Mutating a nanobody against a Lactobacillus DUF4160 domain-containing protein

Target sequence: MPKLFMIGAFAIYFWSNESGEPVHVHVAPKRPSSHSVKFWITQDGQVVLANNNLHLSQHEINFLSRYISLQTKYICEKWKEQFGELTFYC

Starting nanobody, numbered sequentially along the chain: QVQLQESGGGLVQPGGSLRLSCAASGRITKYHLDSWFRQAPGKEREFVAVANSGGDKTFYADSVQGRFTVSRDDAKNTVYLQMNSLKPEDTAVYYCAIQQFGVPDGSEEYWGQGTQVTVSS

All structures and outcomes described here were computed, not measured.

The first candidate combined Val50Asp in CDR2 with Gly102Ala in CDR3. For this variant, the predicted strength of binding shrank sharply, and no reliable pose emerged. Val50 had rested on the target's Leu70, and the Gly102 backbone had hydrogen-bonded to the target's Tyr74. A charge beside leucine or a methyl group near that bond could each have been costly.

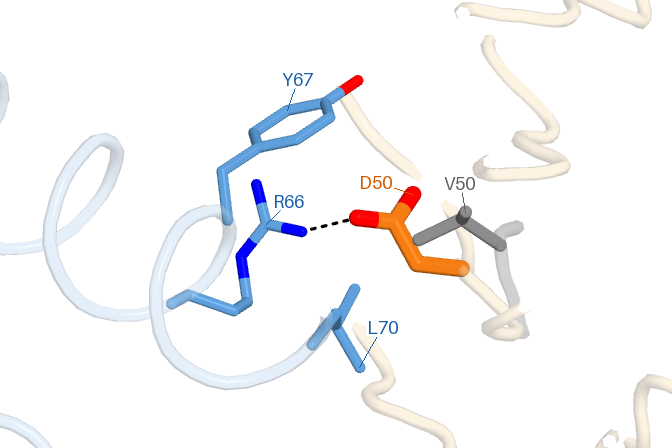
Val50Asp beside the target's Arg66, Tyr67 and Leu70, with the old side chain gray, the new one orange and target residues blue. The close-ups each come from a single predicted structure, whose polar contacts are dashed; only those that persist from model to model count as bonds in the text.

With Asn52His and Phe59Arg in CDR2 and Gly106Asn in CDR3, the binder was predicted to fall far short of the parent. It could not be placed with confidence. Asn52 had lain against the target's Leu70 and Phe59 against its Phe63 and Arg66, while Gly106 only grazed the surface. Arginine at 59 may have been repelled by Arg66.

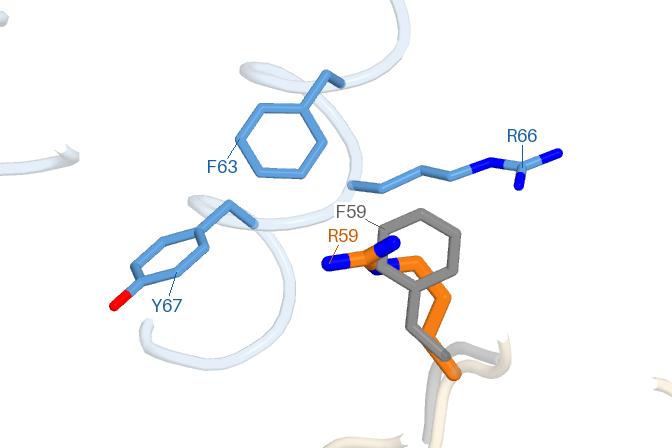
Phe59Arg, laid onto the parent's pose, near the target's Phe63, Arg66 and Tyr67.

When it came to Tyr31Arg and Leu33Ile in CDR1, modelled binding got worse. Tyr31 had covered the target's Lys73, Tyr74 and Glu77, hydrogen-bonding to the last. Arg31 kept Tyr74 and made a salt bridge with Glu77, and Ile33 met the target's Tyr67, Leu70 and Gln71 as leucine had. The pose shifted, however, and the binder's Asn52 left Leu70 while its Lys57 lost bonds to the target's backbone. The salt bridge and some new packing apparently did not compensate.

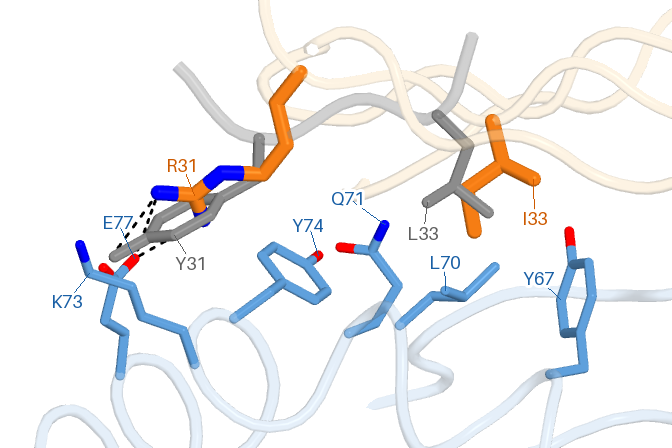
Tyr31Arg and Leu33Ile with the target's Tyr67, Leu70, Gln71, Lys73, Tyr74 and Glu77.

With Leu33Phe in CDR1 and Thr58Leu in CDR2, predicted binding was much stronger than for the parent. Phe33 kept leucine's partners and also reached the target's Phe5. The binder's Phe47, Val50 and Phe59 gained contact with the target's Tyr67, although Lys57 lost its bond to the target's Gly45. Position 58 only brushed the target's Leu70 either way, suggesting that the larger ring at 33 helped by filling an aromatic patch. This candidate became the parent.

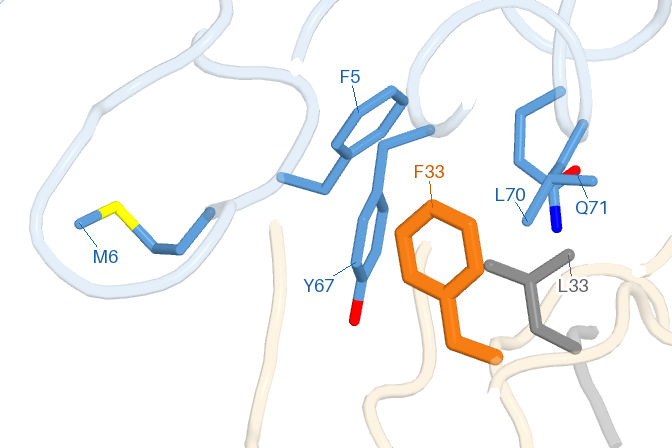
Leu33Phe among the target's Phe5, Met6, Tyr67, Leu70 and Gln71.

As far as computed binding went, Leu58Phe with Phe59Trp was highly detrimental. Position 58 stayed peripheral. Trp59 retained the target's Phe63, Arg66 and Tyr67 but lost Leu70, which Phe59 had touched. The bulkier indole may have fitted this helix face poorly, though so small a change in contacts hardly explained the drop.

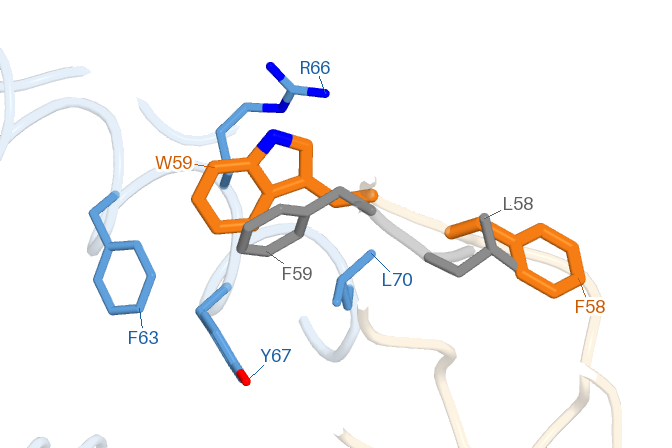
Phe59Trp and Leu58Phe beside the target's Phe63, Arg66, Tyr67 and Leu70.

Judged against the parent, Ser53Ala, Lys57Leu and Phe101Trp conferred greatly diminished predicted binding. No dependable pose remained. Ser53 had only skimmed the target's Gln71, but Lys57 had bonded to the backbone of its Ser69, which a leucine side chain cannot do. Tryptophan may also have crowded the space Phe101 occupied among the target's Phe5, Gln71 and Tyr74.

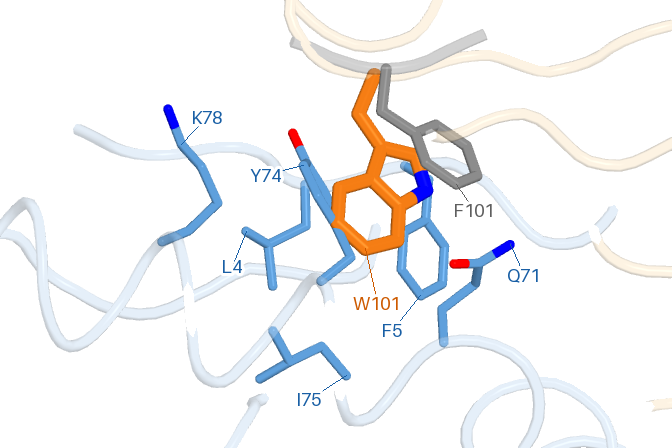
Phe101Trp, laid onto the parent's pose, near the target's Phe5, Gln71 and Tyr74.

For the Tyr31Pro and Asn52Ser variant, the expected strength of binding fell steeply, and the complex was not confidently modelled. Proline could replace neither Tyr31's ring against the target's Tyr74 nor its bond to Glu77, and it may have bent CDR1. Serine offered less surface than Asn52 to the target's Leu70.

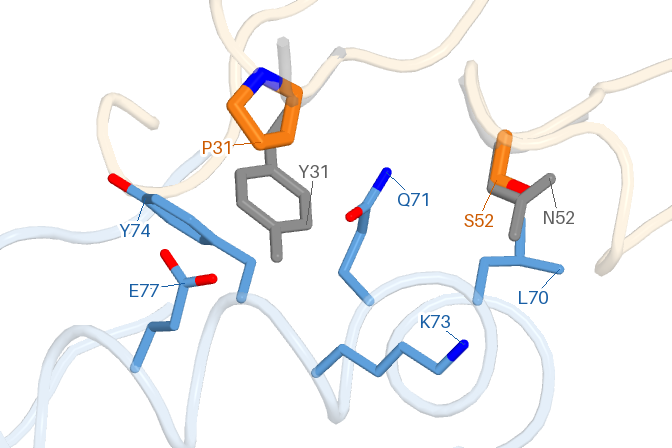
Tyr31Pro and Asn52Ser, laid onto the parent's pose, near the target's Leu70, Tyr74 and Glu77.

With Phe33Gln and Lys57Gln in place, the binder was predicted to underperform the parent badly. Gln33 kept the target's Tyr67 and hydrogen-bonded to its Gln71, but no longer packed on Phe5 or Leu70. Gln57 still touched Leu70 but lacked the bond to the target's Ser69. One new polar contact seemed a poor trade for these losses.

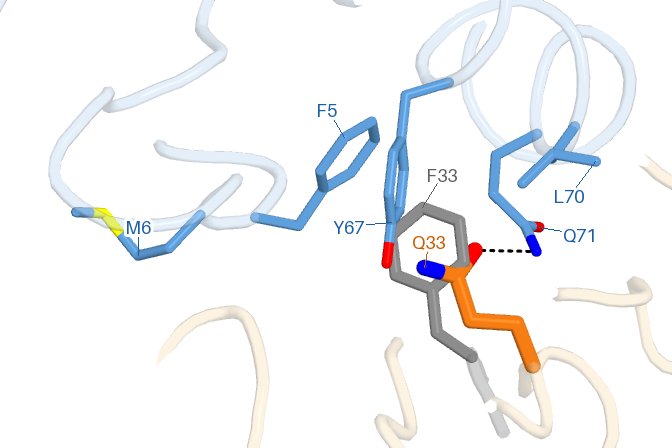
Phe33Gln among the target's Phe5, Met6, Tyr67, Leu70 and Gln71.

When it came to Ser35Trp, Val50Leu and Ser53His, modelled binding got far worse, with no trustworthy pose. Val50 had sat against the target's Tyr67 and Leu70, while the serines lightly touched Tyr67 and Gln71 respectively. All three replacements were larger, so crowding was a plausible cause.

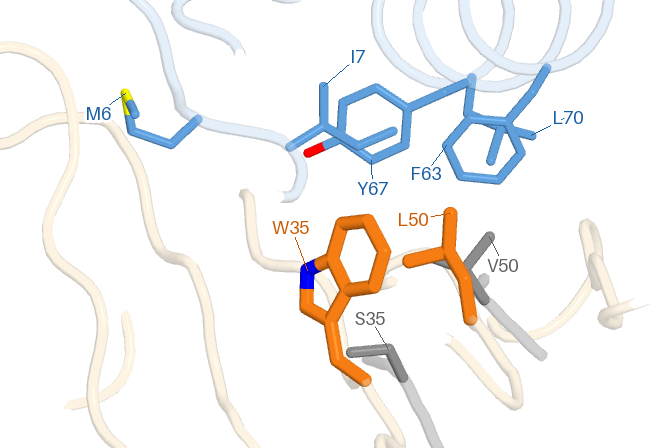
Val50Leu and Ser35Trp near the target's Met6, Ile7, Phe63, Tyr67 and Leu70.

With Tyr31Ser, Phe33Pro and Phe101Ile in place, predicted binding was much weaker than for the parent. No settled pose was found. The mutations removed three rings that together had covered the target's Phe5 and its helix from Tyr67 to Glu77, so their separate costs could not be read.

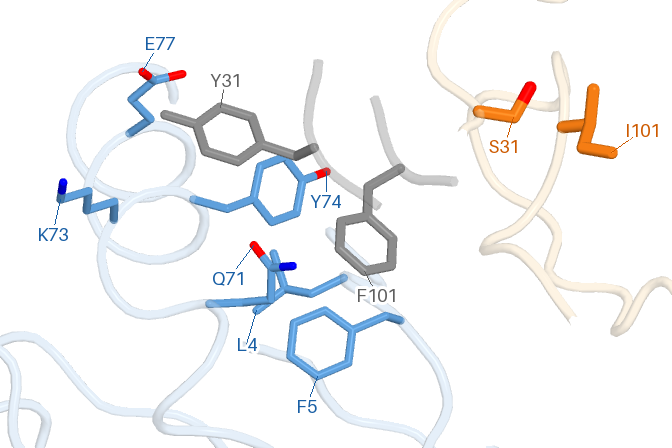
Phe101Ile and Tyr31Ser, laid onto the parent's pose, near the target's Phe5, Gln71, Tyr74 and Glu77.

For computed binding, the combination of Phe33Leu, Leu58Thr and Pro104Phe was strongly detrimental. The first two restored starting residues, and position 104 in CDR3 made no lasting contact before or after. Leu33 failed to reach the target's Phe5, the binder's Phe47 and Val50 left the target's Tyr67, and the His32 backbone lost its bond to the target's Gln71. Lys57 regained its Gly45 bond. This largely undid the earlier packing gains, though losing the loop's proline may also have mattered.

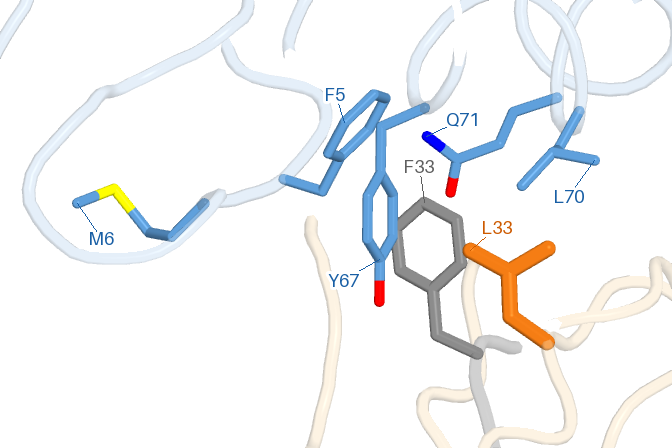
Phe33Leu among the target's Phe5, Met6, Tyr67, Leu70 and Gln71.

Against the parent, Asn52Glu and Gly106Leu conferred far poorer predicted binding, and the pose became uncertain. Glutamate brought a charge where Asn52 had met the target's Leu70. Leucine added bulk where Gly106 had skirted the target's Lys3, Leu4 and Tyr74, and may have restricted the loop.

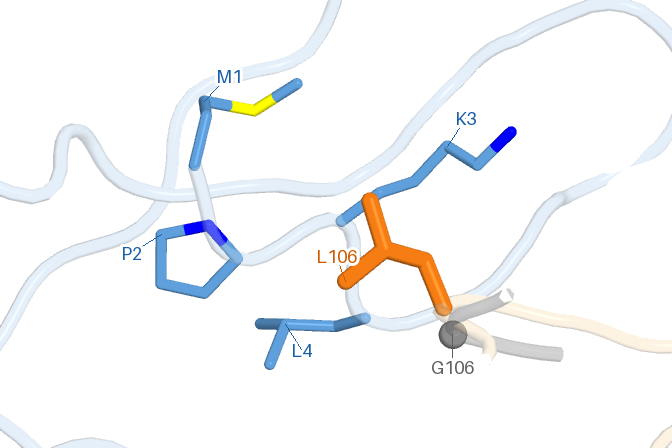
Gly106Leu, laid onto the parent's pose, near the target's Met1, Pro2, Lys3 and Leu4.

For the Tyr31Asp and Lys57Arg variant, the modelled strength of binding dropped greatly. Neither new residue held a stable contact, whereas Tyr31 had engaged the target's Tyr74 and Glu77, and Lys57 its Ser69 and Leu70. Aspartate was probably repelled by Glu77, and arginine, despite keeping the charge, did not reproduce lysine's bond.

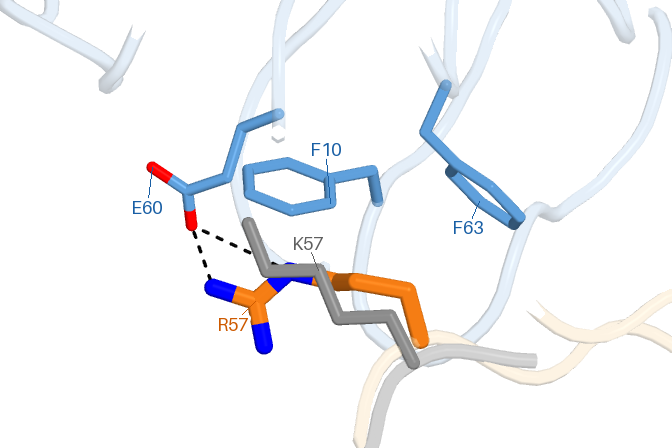
Lys57Arg, with the parent laid onto the new pose, near the target's Phe10, Glu60 and Phe63.

With Phe33Leu and Asp34Asn in CDR1, the binder was expected to bind less well than the parent. Position 34 had no persistent contact in either form. Leu33 again missed the target's Phe5, and the binder's Phe47 and Val50 again left the target's Tyr67. Hydrogen bonds gained by Lys57 and Gln99, to the target's Gly45 and Tyr67 respectively, seemingly did not offset this. The repeated pattern supported a role for the ring at 33.

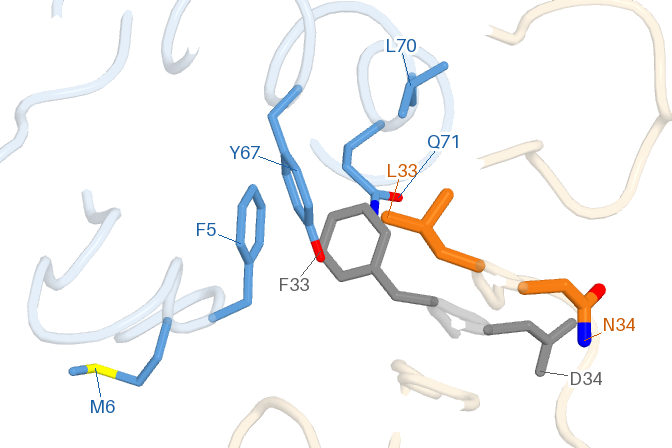
Phe33Leu and Asp34Asn with the target's Phe5, Met6, Tyr67, Leu70 and Gln71.

When it came to His32Ser, Val50Phe and Phe101Arg, predicted binding got much worse, leaving no credible pose. His32 had bonded to the target's Gln71 through its backbone, which serine could in principle preserve. Likelier problems were a large ring in Val50's place against the target's Tyr67 and Leu70, and a charge between its Phe5 and Tyr74.

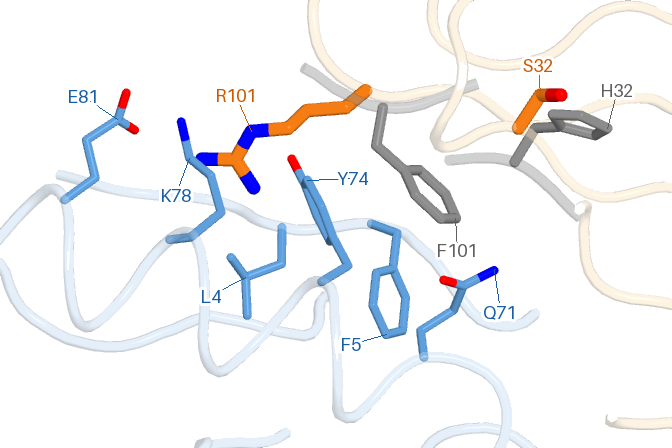
Phe101Arg and His32Ser, laid onto the parent's pose, near the target's Phe5, Gln71, Tyr74 and Lys78.

With Leu58Thr in CDR2 and Gln100Leu and Val103Thr in CDR3, computed binding was stronger than for the parent. Thr58 grazed the target's Leu70 as leucine had, and positions 100 and 103 stayed without steady contacts, so the interface did not explain the gain. Leu58 was evidently dispensable here, pointing again to Phe33 as the source of the earlier improvement. All three mutations were carried forward.

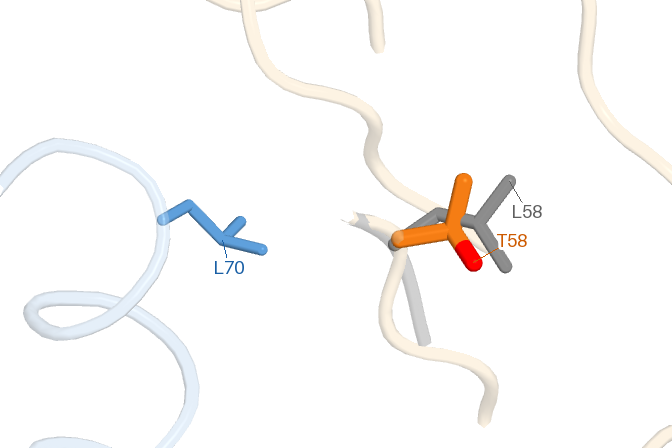
Leu58Thr beside the target's Leu70.

As far as predicted binding went, Ser53Asp in CDR2 with Phe101Leu in CDR3 was beneficial. Asp53 turned a glancing contact with the target's Gln71 into a hydrogen bond, a natural pairing of carboxylate and amide. Leu101 kept the target's Phe5, Gln71 and Tyr74, so these contacts did not require a ring. The binder's Ser107 gained contact with Phe5, while Phe59 lost Leu70. Neither mutation could be credited alone, and the pair became part of the parent.

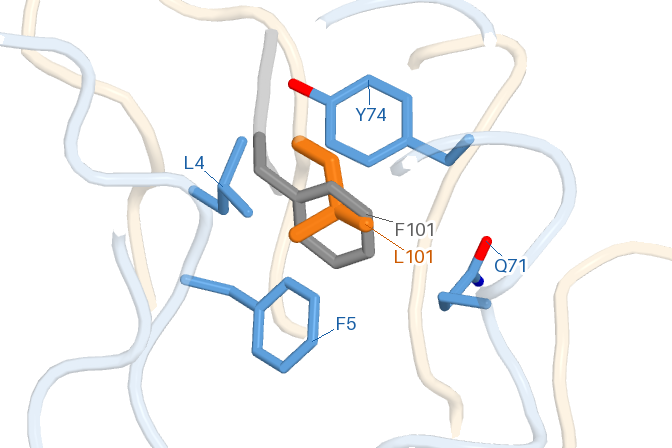
Phe101Leu among the target's Leu4, Phe5, Gln71 and Tyr74.

Judged against this parent, Lys30Trp in CDR1 and Asp105Tyr in CDR3 conferred diminished modelled binding. Neither ring found a steady partner. Lys30 had had none either, and Asp105 had only brushed the target's Lys3. Losing a weak attraction to that lysine may have contributed, but the contacts said little.

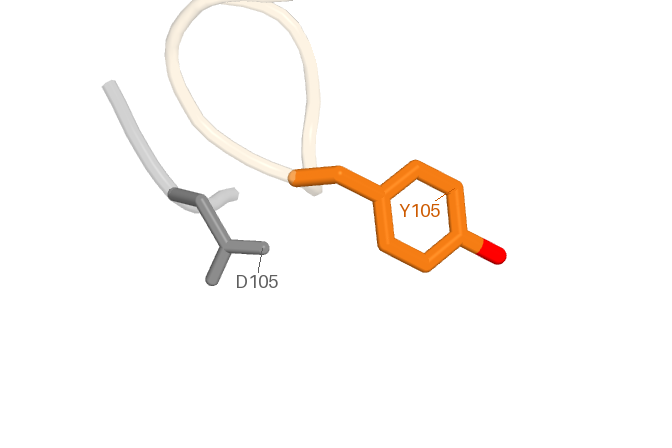
Asp105Tyr, with no target residue close enough to be drawn.

For the Tyr31His and Gln99Arg variant, the predicted strength of binding declined. His31 kept the packing on the target's Tyr74 and the bond to its Glu77, but no longer packed against Glu77. Arg99, like glutamine, lay on the target's Met6 and bonded to its backbone. The smaller ring or the added charge could have been responsible.

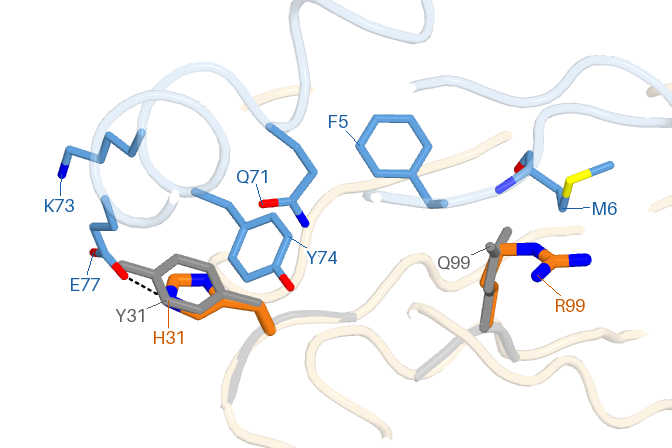
Tyr31His and Gln99Arg with the target's Phe5, Met6, Gln71, Lys73, Tyr74 and Glu77.

The best design overall carried Leu33Phe, Ser53Asp, Gln100Leu, Phe101Leu and Val103Thr. It was predicted to bind far better than the starting nanobody, with a confidently modelled interface.

Final sequence: QVQLQESGGGLVQPGGSLRLSCAASGRITKYHFDSWFRQAPGKEREFVAVANDGGDKTFYADSVQGRFTVSRDDAKNTVYLQMNSLKPEDTAVYYCAIQLLGTPDGSEEYWGQGTQVTVSS

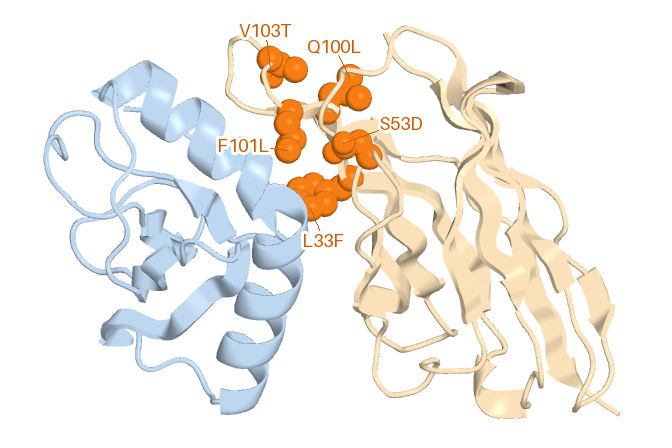
The final complex, with the target pale blue, the binder pale orange and side chains that differ from the start as orange spheres.

The predictions favored a binder that covered the target's helix from Phe63 to Glu77 together with the strand residues Phe5 and Met6. At the center, they favored phenylalanine at binder position 33, reaching Phe5, Tyr67, Leu70 and Gln71. Around it, Phe47, Phe59 and the compact Val50 covered Tyr67 and its neighbors, and a medium-sized hydrophobic residue such as leucine at 101 met Phe5 and Tyr74.

The favored polar contacts ran from the binder's Tyr31 to Glu77, Asp53 to Gln71 and Lys57 to Thr72 and the Ser69 backbone. Asn52 and Gln99 bonded to the backbones of the target's Leu70 and Met6, while the backbones of the binder's His32 and Gly102 held Gln71 and Tyr74.

The predictions disfavored candidates that shrank the side chain at 33, put charge or extra bulk at 50, 59 or 101, replaced Tyr31, Asn52, Lys57 or the CDR3 glycines, or added rings that found no partner. Because mutations always came in groups, these cautions were firmer for the combinations than for any single residue.